Nanobody side chains at a loop-rich site on a DUF2147 protein

How do you grip a surface with so few large side chains to hold? This site on a DUF2147 domain-containing protein from Pseudomonadota is mostly loop, rich in glycine, alanine and threonine, so a binder must contend with polar backbone, small nonpolar patches and scattered charges. Every structure and every effect on binding described here is predicted by computation, not measured.

Target sequence: MKRYGMVGALVAGWLLAPAAAGAAPASAQGLWLTAAKDAVVEFAPCADAATALCGRIVWDKDAGTATDTCGVQIARLGREDGDTWRDGWAFDPRSGKRYKATLRASGKSLDLRAFVGVEVLGETERFTRVQALPSTPVCAK

Starting nanobody: QLQLVESGGGLVQAGGSMRLSCAASRNVNYYSVGWHRQAPGKQRELVAKIIYDVTYYADSVKGRFTISRDNTKNTVYLQMNSLKVEDTAVYYCAAYDFSSGKFYWGQGTQVTVSS

The predicted pose of the binder on its target:
């Protein structure tokens, strides 16, 4: 009896499914250097809605001065639709204007497209992924 | 061009409170607006600033001072609580225009904290 065992019964191996499942917007999350290289934006799930993506300045070359933009939220994207984040806004601190926005990240680059009316008439800022913030100056918390 | 007028300064006892106002001649939503102070014999220092909904405070005033903005009145406020003698200074309102790279300064208001 025996034998037939059950031995195979142990395939119960795995389920260790990677439950890391979170919001899966990992391709857009992380630290992103502006095209002008004067700020780093962190994209992460929004504190008020984990399925939305928020972009906030976490490094500024002028940090600690009256001219820095540390902590300013410059984007929110409401819905991931394939490789593109949609239903969003972008904010330009230089002009104080908000735009509709879409976002696409592909490998080491992130395109934030800002527009009024239709997306095809917008303009895109391309950010570059970085692994760490510049060591100085530091945005105060 | 942009003009800033501070008011609300004066003499206050240590531990007291005071509110400074910075009235702007036009809307300053596009500006980083801050309060700077200069005590006798010291360099001018940034005390607090507001840009949109984001605020900054110098360590020496955190928890005691609050900056706020009323866009309907083009006015930025500095609420100063638990005042100390070392808070005695001339307080200046300053606005930074990101698009032009220019600062605009008020003429200052004296705050004197007596022991």
């Amino acid at each position: 009896m025996k034998r037939y065992g059950m031995v195979g019964a142990l395939v119960a191996g795995w389920l260790l499914a990677p439950a890391a499942a979170g919001a899966a917007p990992a391709s857009a999350q992380g630290l992103w250097l502006t095209a002008a290289k004067d700020a780093v934006v962190e994209f992460a799930p929004c504190a008020d809605a984990a399925t939305a993506l928020c972009g906030r300045i976490v490094w500024d070359k002028d940090a600690g001065t009256a001219t820095d933009t540390c902590g300013v939220q410059i984007a929110r994207l409401g819905r991931e639709d394939g490789d593109t984040w949609r239903d969003g806004w972008a904010f330009d601190p230089r002009s104080g204007k908000r735009y509709k926005a879409t976002l696409r990240a592909s490998g080491k680059s992130l395109d934030l497209r800002a527009f009024v009316g239709v997306e095809v008439l917008g303009e895109t800022e391309r950010f570059t992924r970085v692994q760490a913030l510049p060591s100085t100056p530091v945005c105060a918390k | 061009q942009l003009q800033l007028v501070e008011s609300g300064g004066g003499l206050v006892q240590a531990g007291g409170s005071m509110r400074l106002s910075c009235a702007a001649s036009r809307n300053v939503n596009y500006y980083s607006v801050g309060w700077h102070r200069q005590a006798p014999g010291k360099q001018r220092e940034l005390v607090a600033k507001i840009i949109y909904d984001v605020t900054y405070y110098a360590d020496s005033v955190k928890g005691r001072f609050t900056i706020s903005r009323d866009n309907t009145k083009n006015t930025v406020y500095l609420q100063m609580n638990s005042l100390k003698v070392e808070d005695t200074a001339v307080y200046y309102c300053a606005a930074y225009d990101f698009s032009s790279g220019k600062f605009y300064w008020g003429q200052g208001t004296q705050v004197t904290v007596s022991s």

Numbering runs sequentially along each chain, without an antibody scheme. Each round makes one swap in the running best, initially the starting nanobody.

Round 1 swaps S to F at position 99 in CDR3, where serine only grazes target R94. The variant ranks lower. It has no reliably predicted pose, and the serine's marginal contact does little to explain why.

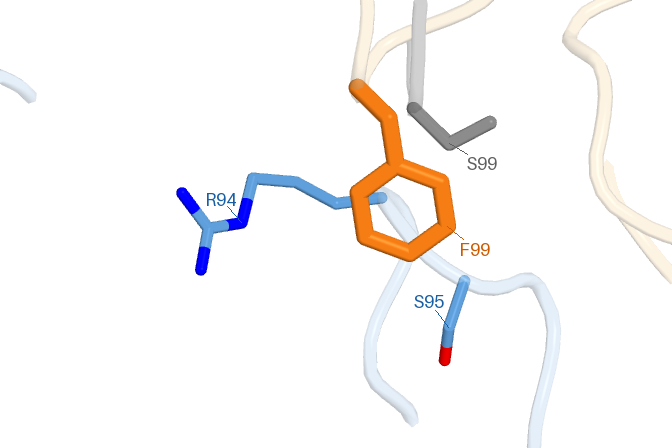
S to F at position 99 near target R94 and S95, with the old side chain gray, the new one orange and target residues blue. Throughout, dashed lines are the polar contacts of just the one model drawn; the text counts only contacts that most of the models share.

Round 2 tries Y to N at position 96, a CDR3 tyrosine resting against target T67. This underperforms in silico and leaves the binding geometry uncertain. Small, polar asparagine probably cannot cover the threonine as the ring does.

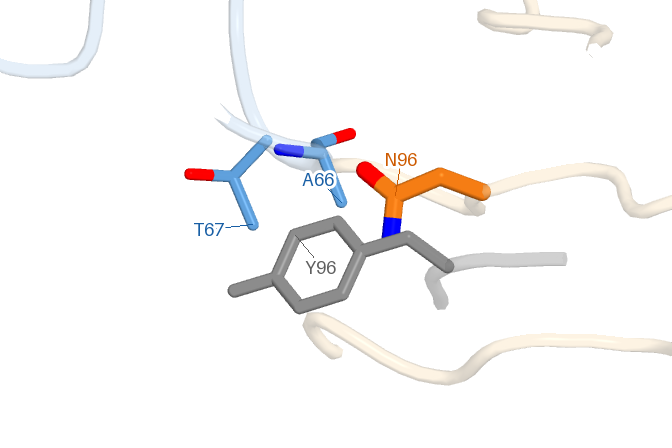
Y to N at position 96, with target A66 and T67.

Round 3 swaps V to G at position 54 in CDR2, where valine lies against target G71 and V72. The design ranks lower, with no dependable pose. Glycine removes the nonpolar side chain and loosens the backbone, and either could hurt.

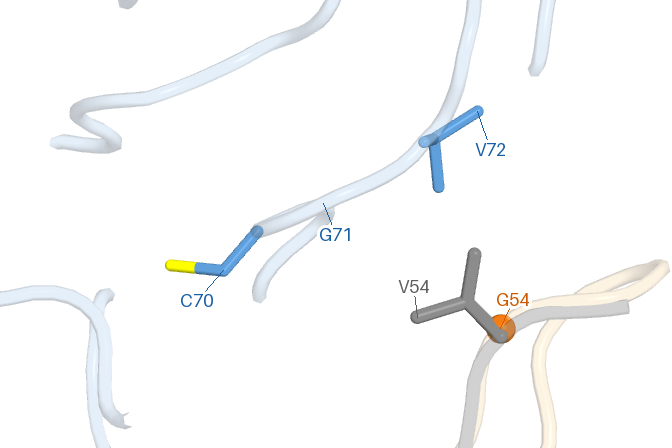
V to G at position 54, overlaid on the earlier pose beside target C70, G71 and V72.

Round 4 swaps Y to K at position 30 in CDR1, where the ring contacts target S95. It outperforms the start in silico, and K30 is carried forward. Lysine only brushes target S95 and G96, so the contacts do not explain the gain. A flexible, polar residue may simply suit this edge better than a bulky ring.

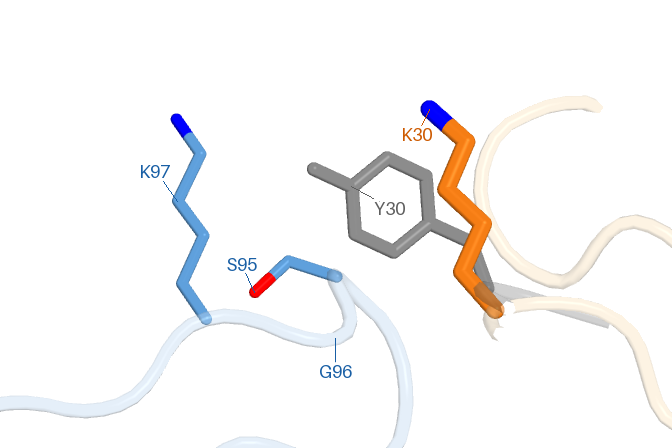
Y to K at position 30, with target S95, G96 and K97.

Round 5 tests K to H at position 49. This CDR2 lysine hydrogen-bonds to the target backbone at T65 and D68, touches A66 and forms a salt bridge with D68. The variant ranks far lower and cannot be placed with confidence. Histidine is shorter and mostly uncharged at neutral pH, so it likely lacks both the reach and the charge for that network.

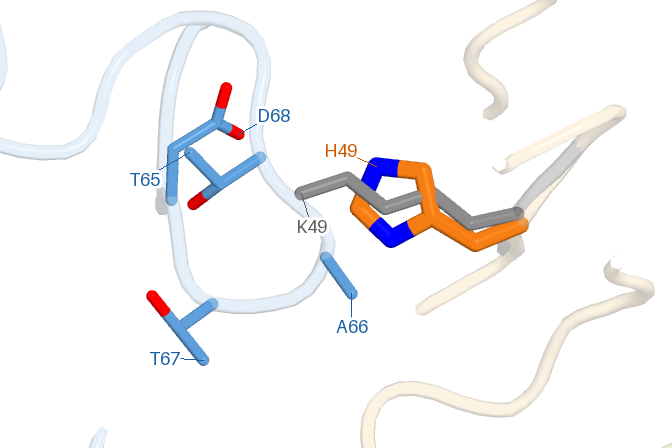
K to H at position 49, overlaid on the earlier pose beside target T65 through D68.

Round 6 swaps Y to L at position 52 in CDR2. The tyrosine sits against target F91, P93 and G96 and hydrogen-bonds to the P93 backbone. Leucine underperforms heavily in silico, and no trustworthy pose emerges. It offers neither a flat ring nor a hydroxyl, which suggests that hydrophobicity alone is insufficient.

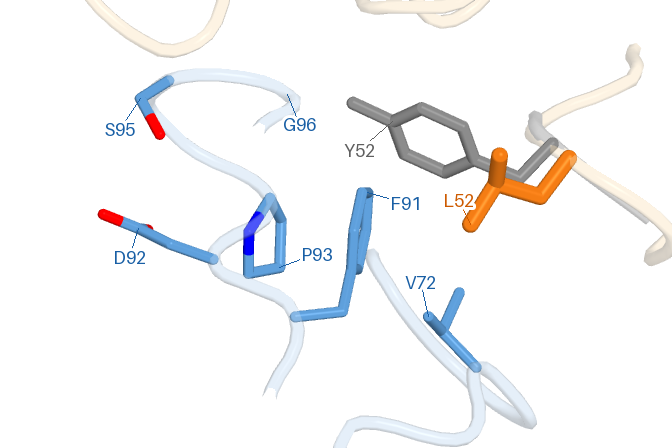
Y to L at position 52, with target residues including F91, P93 and G96.

Round 7 swaps Y to M at position 31, a CDR1 residue with no persistent target contact. The design ranks higher and becomes the running best. Methionine makes no lasting contact either, but binder K30 now settles against target G96, and binder K49 gains a hydrogen bond to the target's A66 backbone. The benefit may be indirect, through the way CDR1 sits.

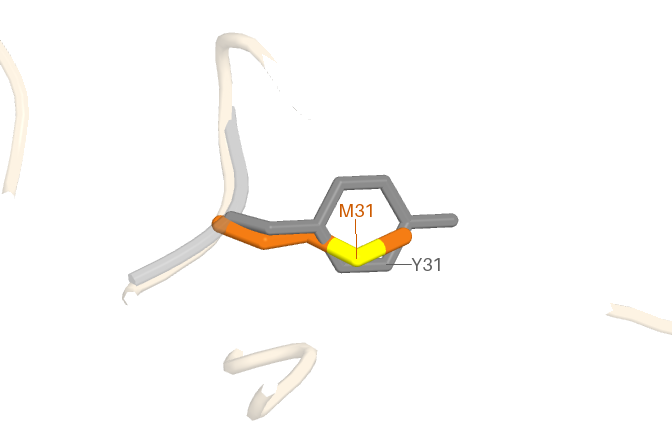
Y to M at position 31, with no target residue close enough to draw.

Round 8 tries Y to N at position 52, where tyrosine still covers target F91, P93 and G96 and now bonds to the backbone of both P93 and G96. The result ranks far lower, without a reliable pose. Asparagine can hydrogen-bond, but is probably too short to replace the ring.

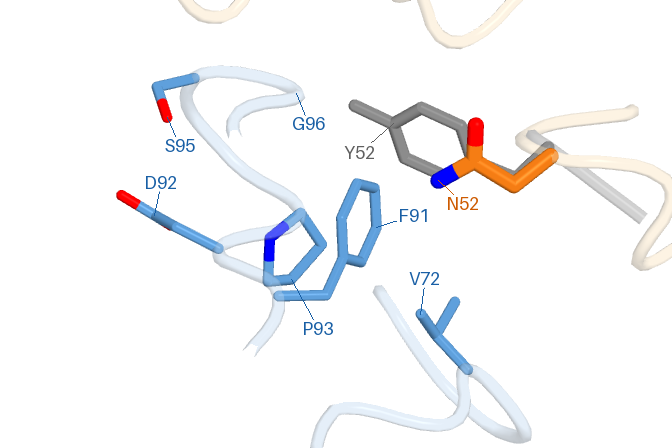
Y to N at position 52, overlaid on the earlier pose near target F91, P93 and G96.

Round 9 swaps Y to I at position 52, starting from those same contacts. It underperforms by a wide margin in silico, and its placement is uncertain. Branched isoleucine presumably cannot reproduce the broad contact that an aromatic face makes with proline and phenylalanine.

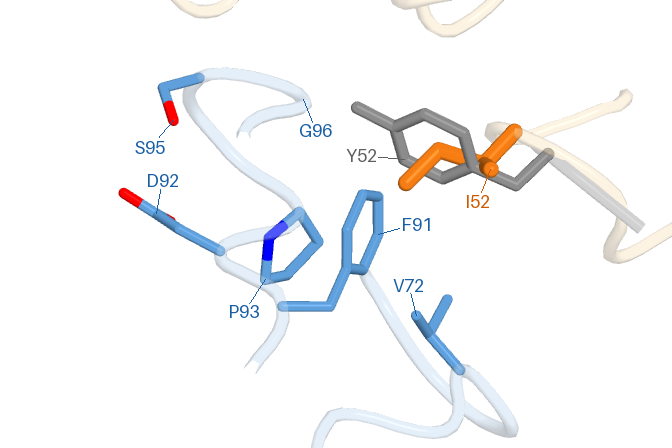
Y to I at position 52, overlaid on the earlier pose near target F91, P93 and G96.

Round 10 swaps K to T at position 30, where lysine leans on target G96. The two rank about level, so K30 stays. Threonine contacts target S95 instead, and binder K49 loses its bond to the target's A66 backbone. A positive charge at position 30 appears unnecessary.

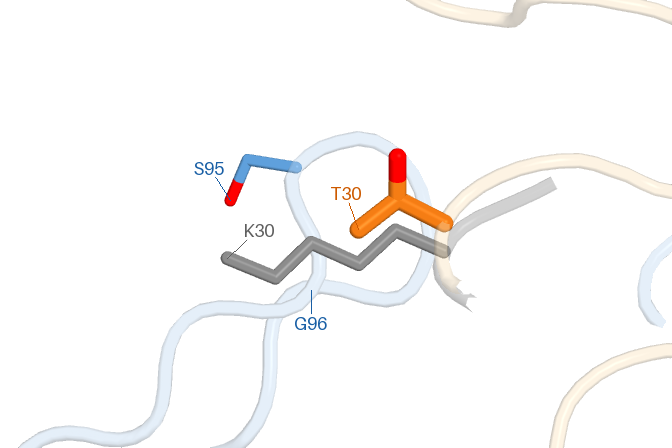
K to T at position 30, with target S95 and G96.

Round 11 tests S to N at position 32, a CDR1 serine hydrogen-bonded to the backbone of target A66. This ranks far lower and yields no convincing pose. The larger amide may not fit where a small hydroxyl can approach the loop.

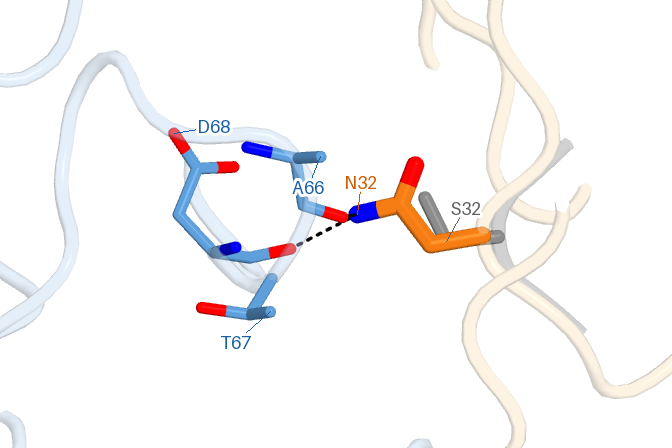
S to N at position 32, with target A66, T67 and D68.

Round 12 swaps F to S at position 103 in CDR3, where the ring covers target A66 and T67. In silico, the variant underperforms sharply. Serine hardly reaches either residue, and the nanobody adopts a different pose, suggesting that the ring helps set its orientation.

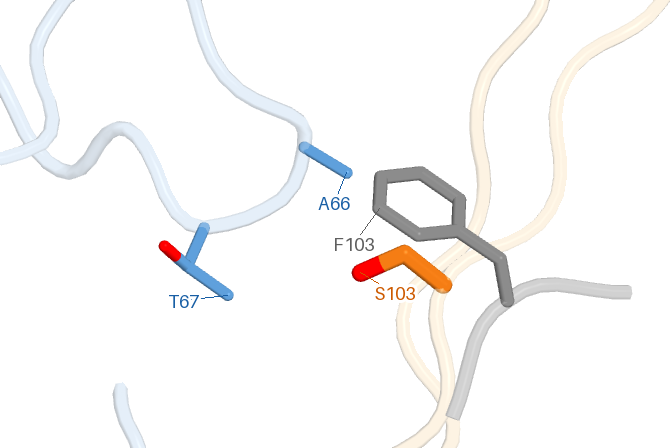
F to S at position 103, with target A66 and T67.

Round 13 tries Y to D at position 52, replacing the ring that lies on target F91, P93 and G96. The design ranks far lower, with its pose unresolved. Besides losing the ring, it would likely bring a negative charge near nonpolar groups and backbone carbonyls.

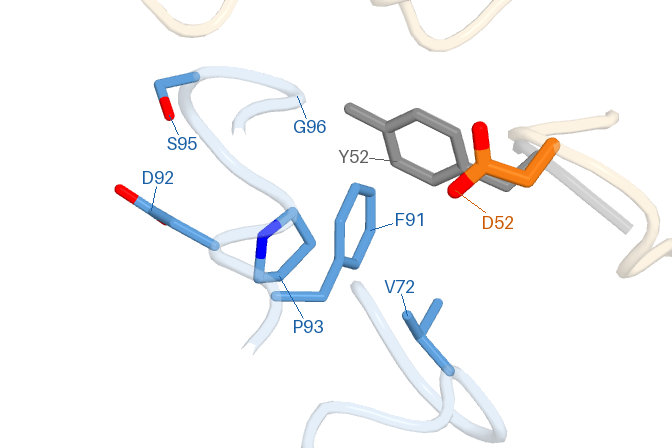
Y to D at position 52, overlaid on the earlier pose near target F91, P93 and G96.

Round 14 swaps V to H at position 54, whose valine meets target G71 and V72. Histidine ranks far lower. Yet it keeps both contacts and adds hydrogen bonds to target R56 and the G71 backbone, so contacts alone do not explain the drop. Taken with the glycine result, this hints that the spot prefers a compact nonpolar group, and that new hydrogen bonds may not repay the cost of stripping water from a polar ring.

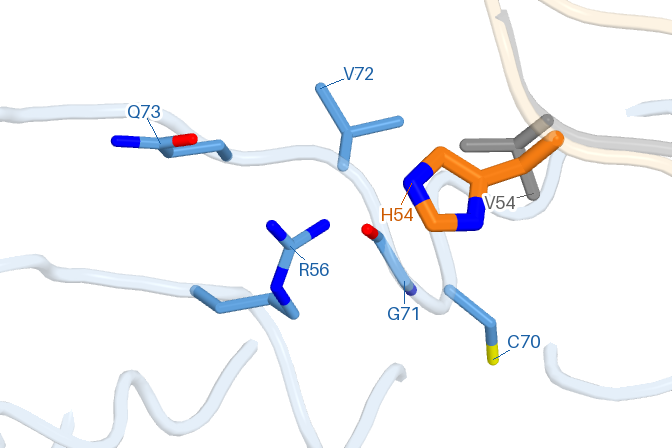
V to H at position 54, with target residues including R56, G71 and V72.

Round 15 swaps I to L at position 51 in CDR2, where isoleucine touches target T69 and V72. It outperforms the running best by a large margin in silico and is kept. Leucine touches the same residues, while binder Y56 gains contact with target G64. Moving the branch point one carbon outward may let CDR2 seat more comfortably.

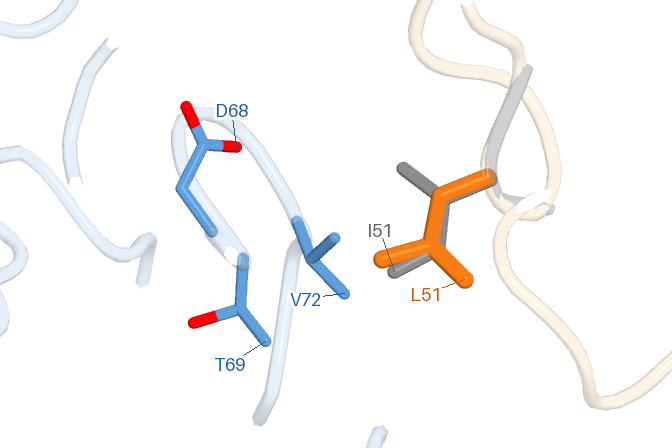
I to L at position 51, with target D68, T69 and V72.

Round 16 tests Y to F at position 52. Tyrosine now contacts target V72, F91, P93 and G96 and hydrogen-bonds to the P93 backbone. The variant ranks far lower. Phenylalanine still meets V72, F91 and P93, but loses the hydrogen bond and the G96 contact, and a new backbone-to-backbone bond between binder S99 and target R94 does not compensate. Since only the hydroxyl is removed, that group appears central to the predicted binding.

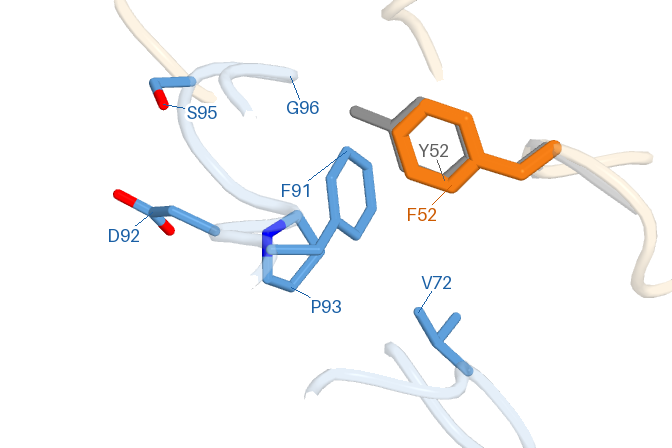
Y to F at position 52, with target residues including V72, F91, P93 and G96.

The best design overall combines Y to K at position 30, Y to M at position 31 and I to L at position 51. It ranks far higher than the start and has a confidently predicted interface.

Final sequence: QLQLVESGGGLVQAGGSMRLSCAASRNVNKMSVGWHRQAPGKQRELVAKILYDVTYYADSVKGRFTISRDNTKNTVYLQMNSLKVEDTAVYYCAAYDFSSGKFYWGQGTQVTVSS

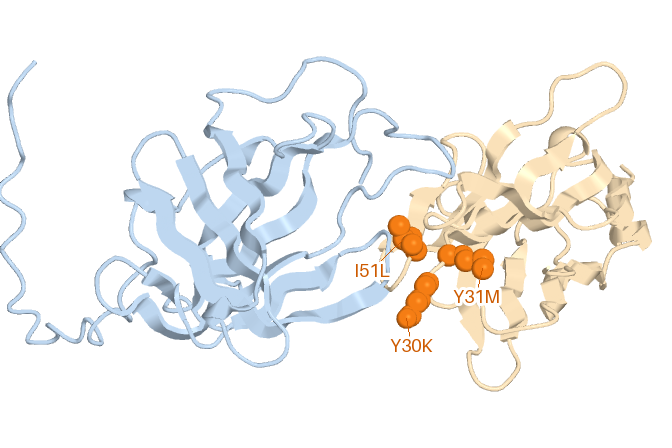
The final complex, with the target pale blue, the binder pale orange and side chains that differ from the start as orange spheres.

The predictions favor a binder that meets the target's loop backbone with well-placed hydrogen-bond donors. That means a long, positive K49 reaching target T65, A66 and D68, a small S32 beside target A66, and Y52 supplying both ring and hydroxyl at target F91 and P93.

Around those, they favor close nonpolar packing, with binder L51 on target T69 and V72, a compact V54 on target G71 and V72, and the aromatic Y96 and F103 over the target's A66 and T67 stretch. Binder L46, Y56 and F98 also make contact but are untested. At the edge, lysine or threonine serves at position 30, and methionine is preferred to tyrosine at 31. The predictions argue against replacing K49 or Y52, trading the rings at 96 and 103 for small polar groups, putting glycine or histidine at 54, and adding bulk at 32 or 99.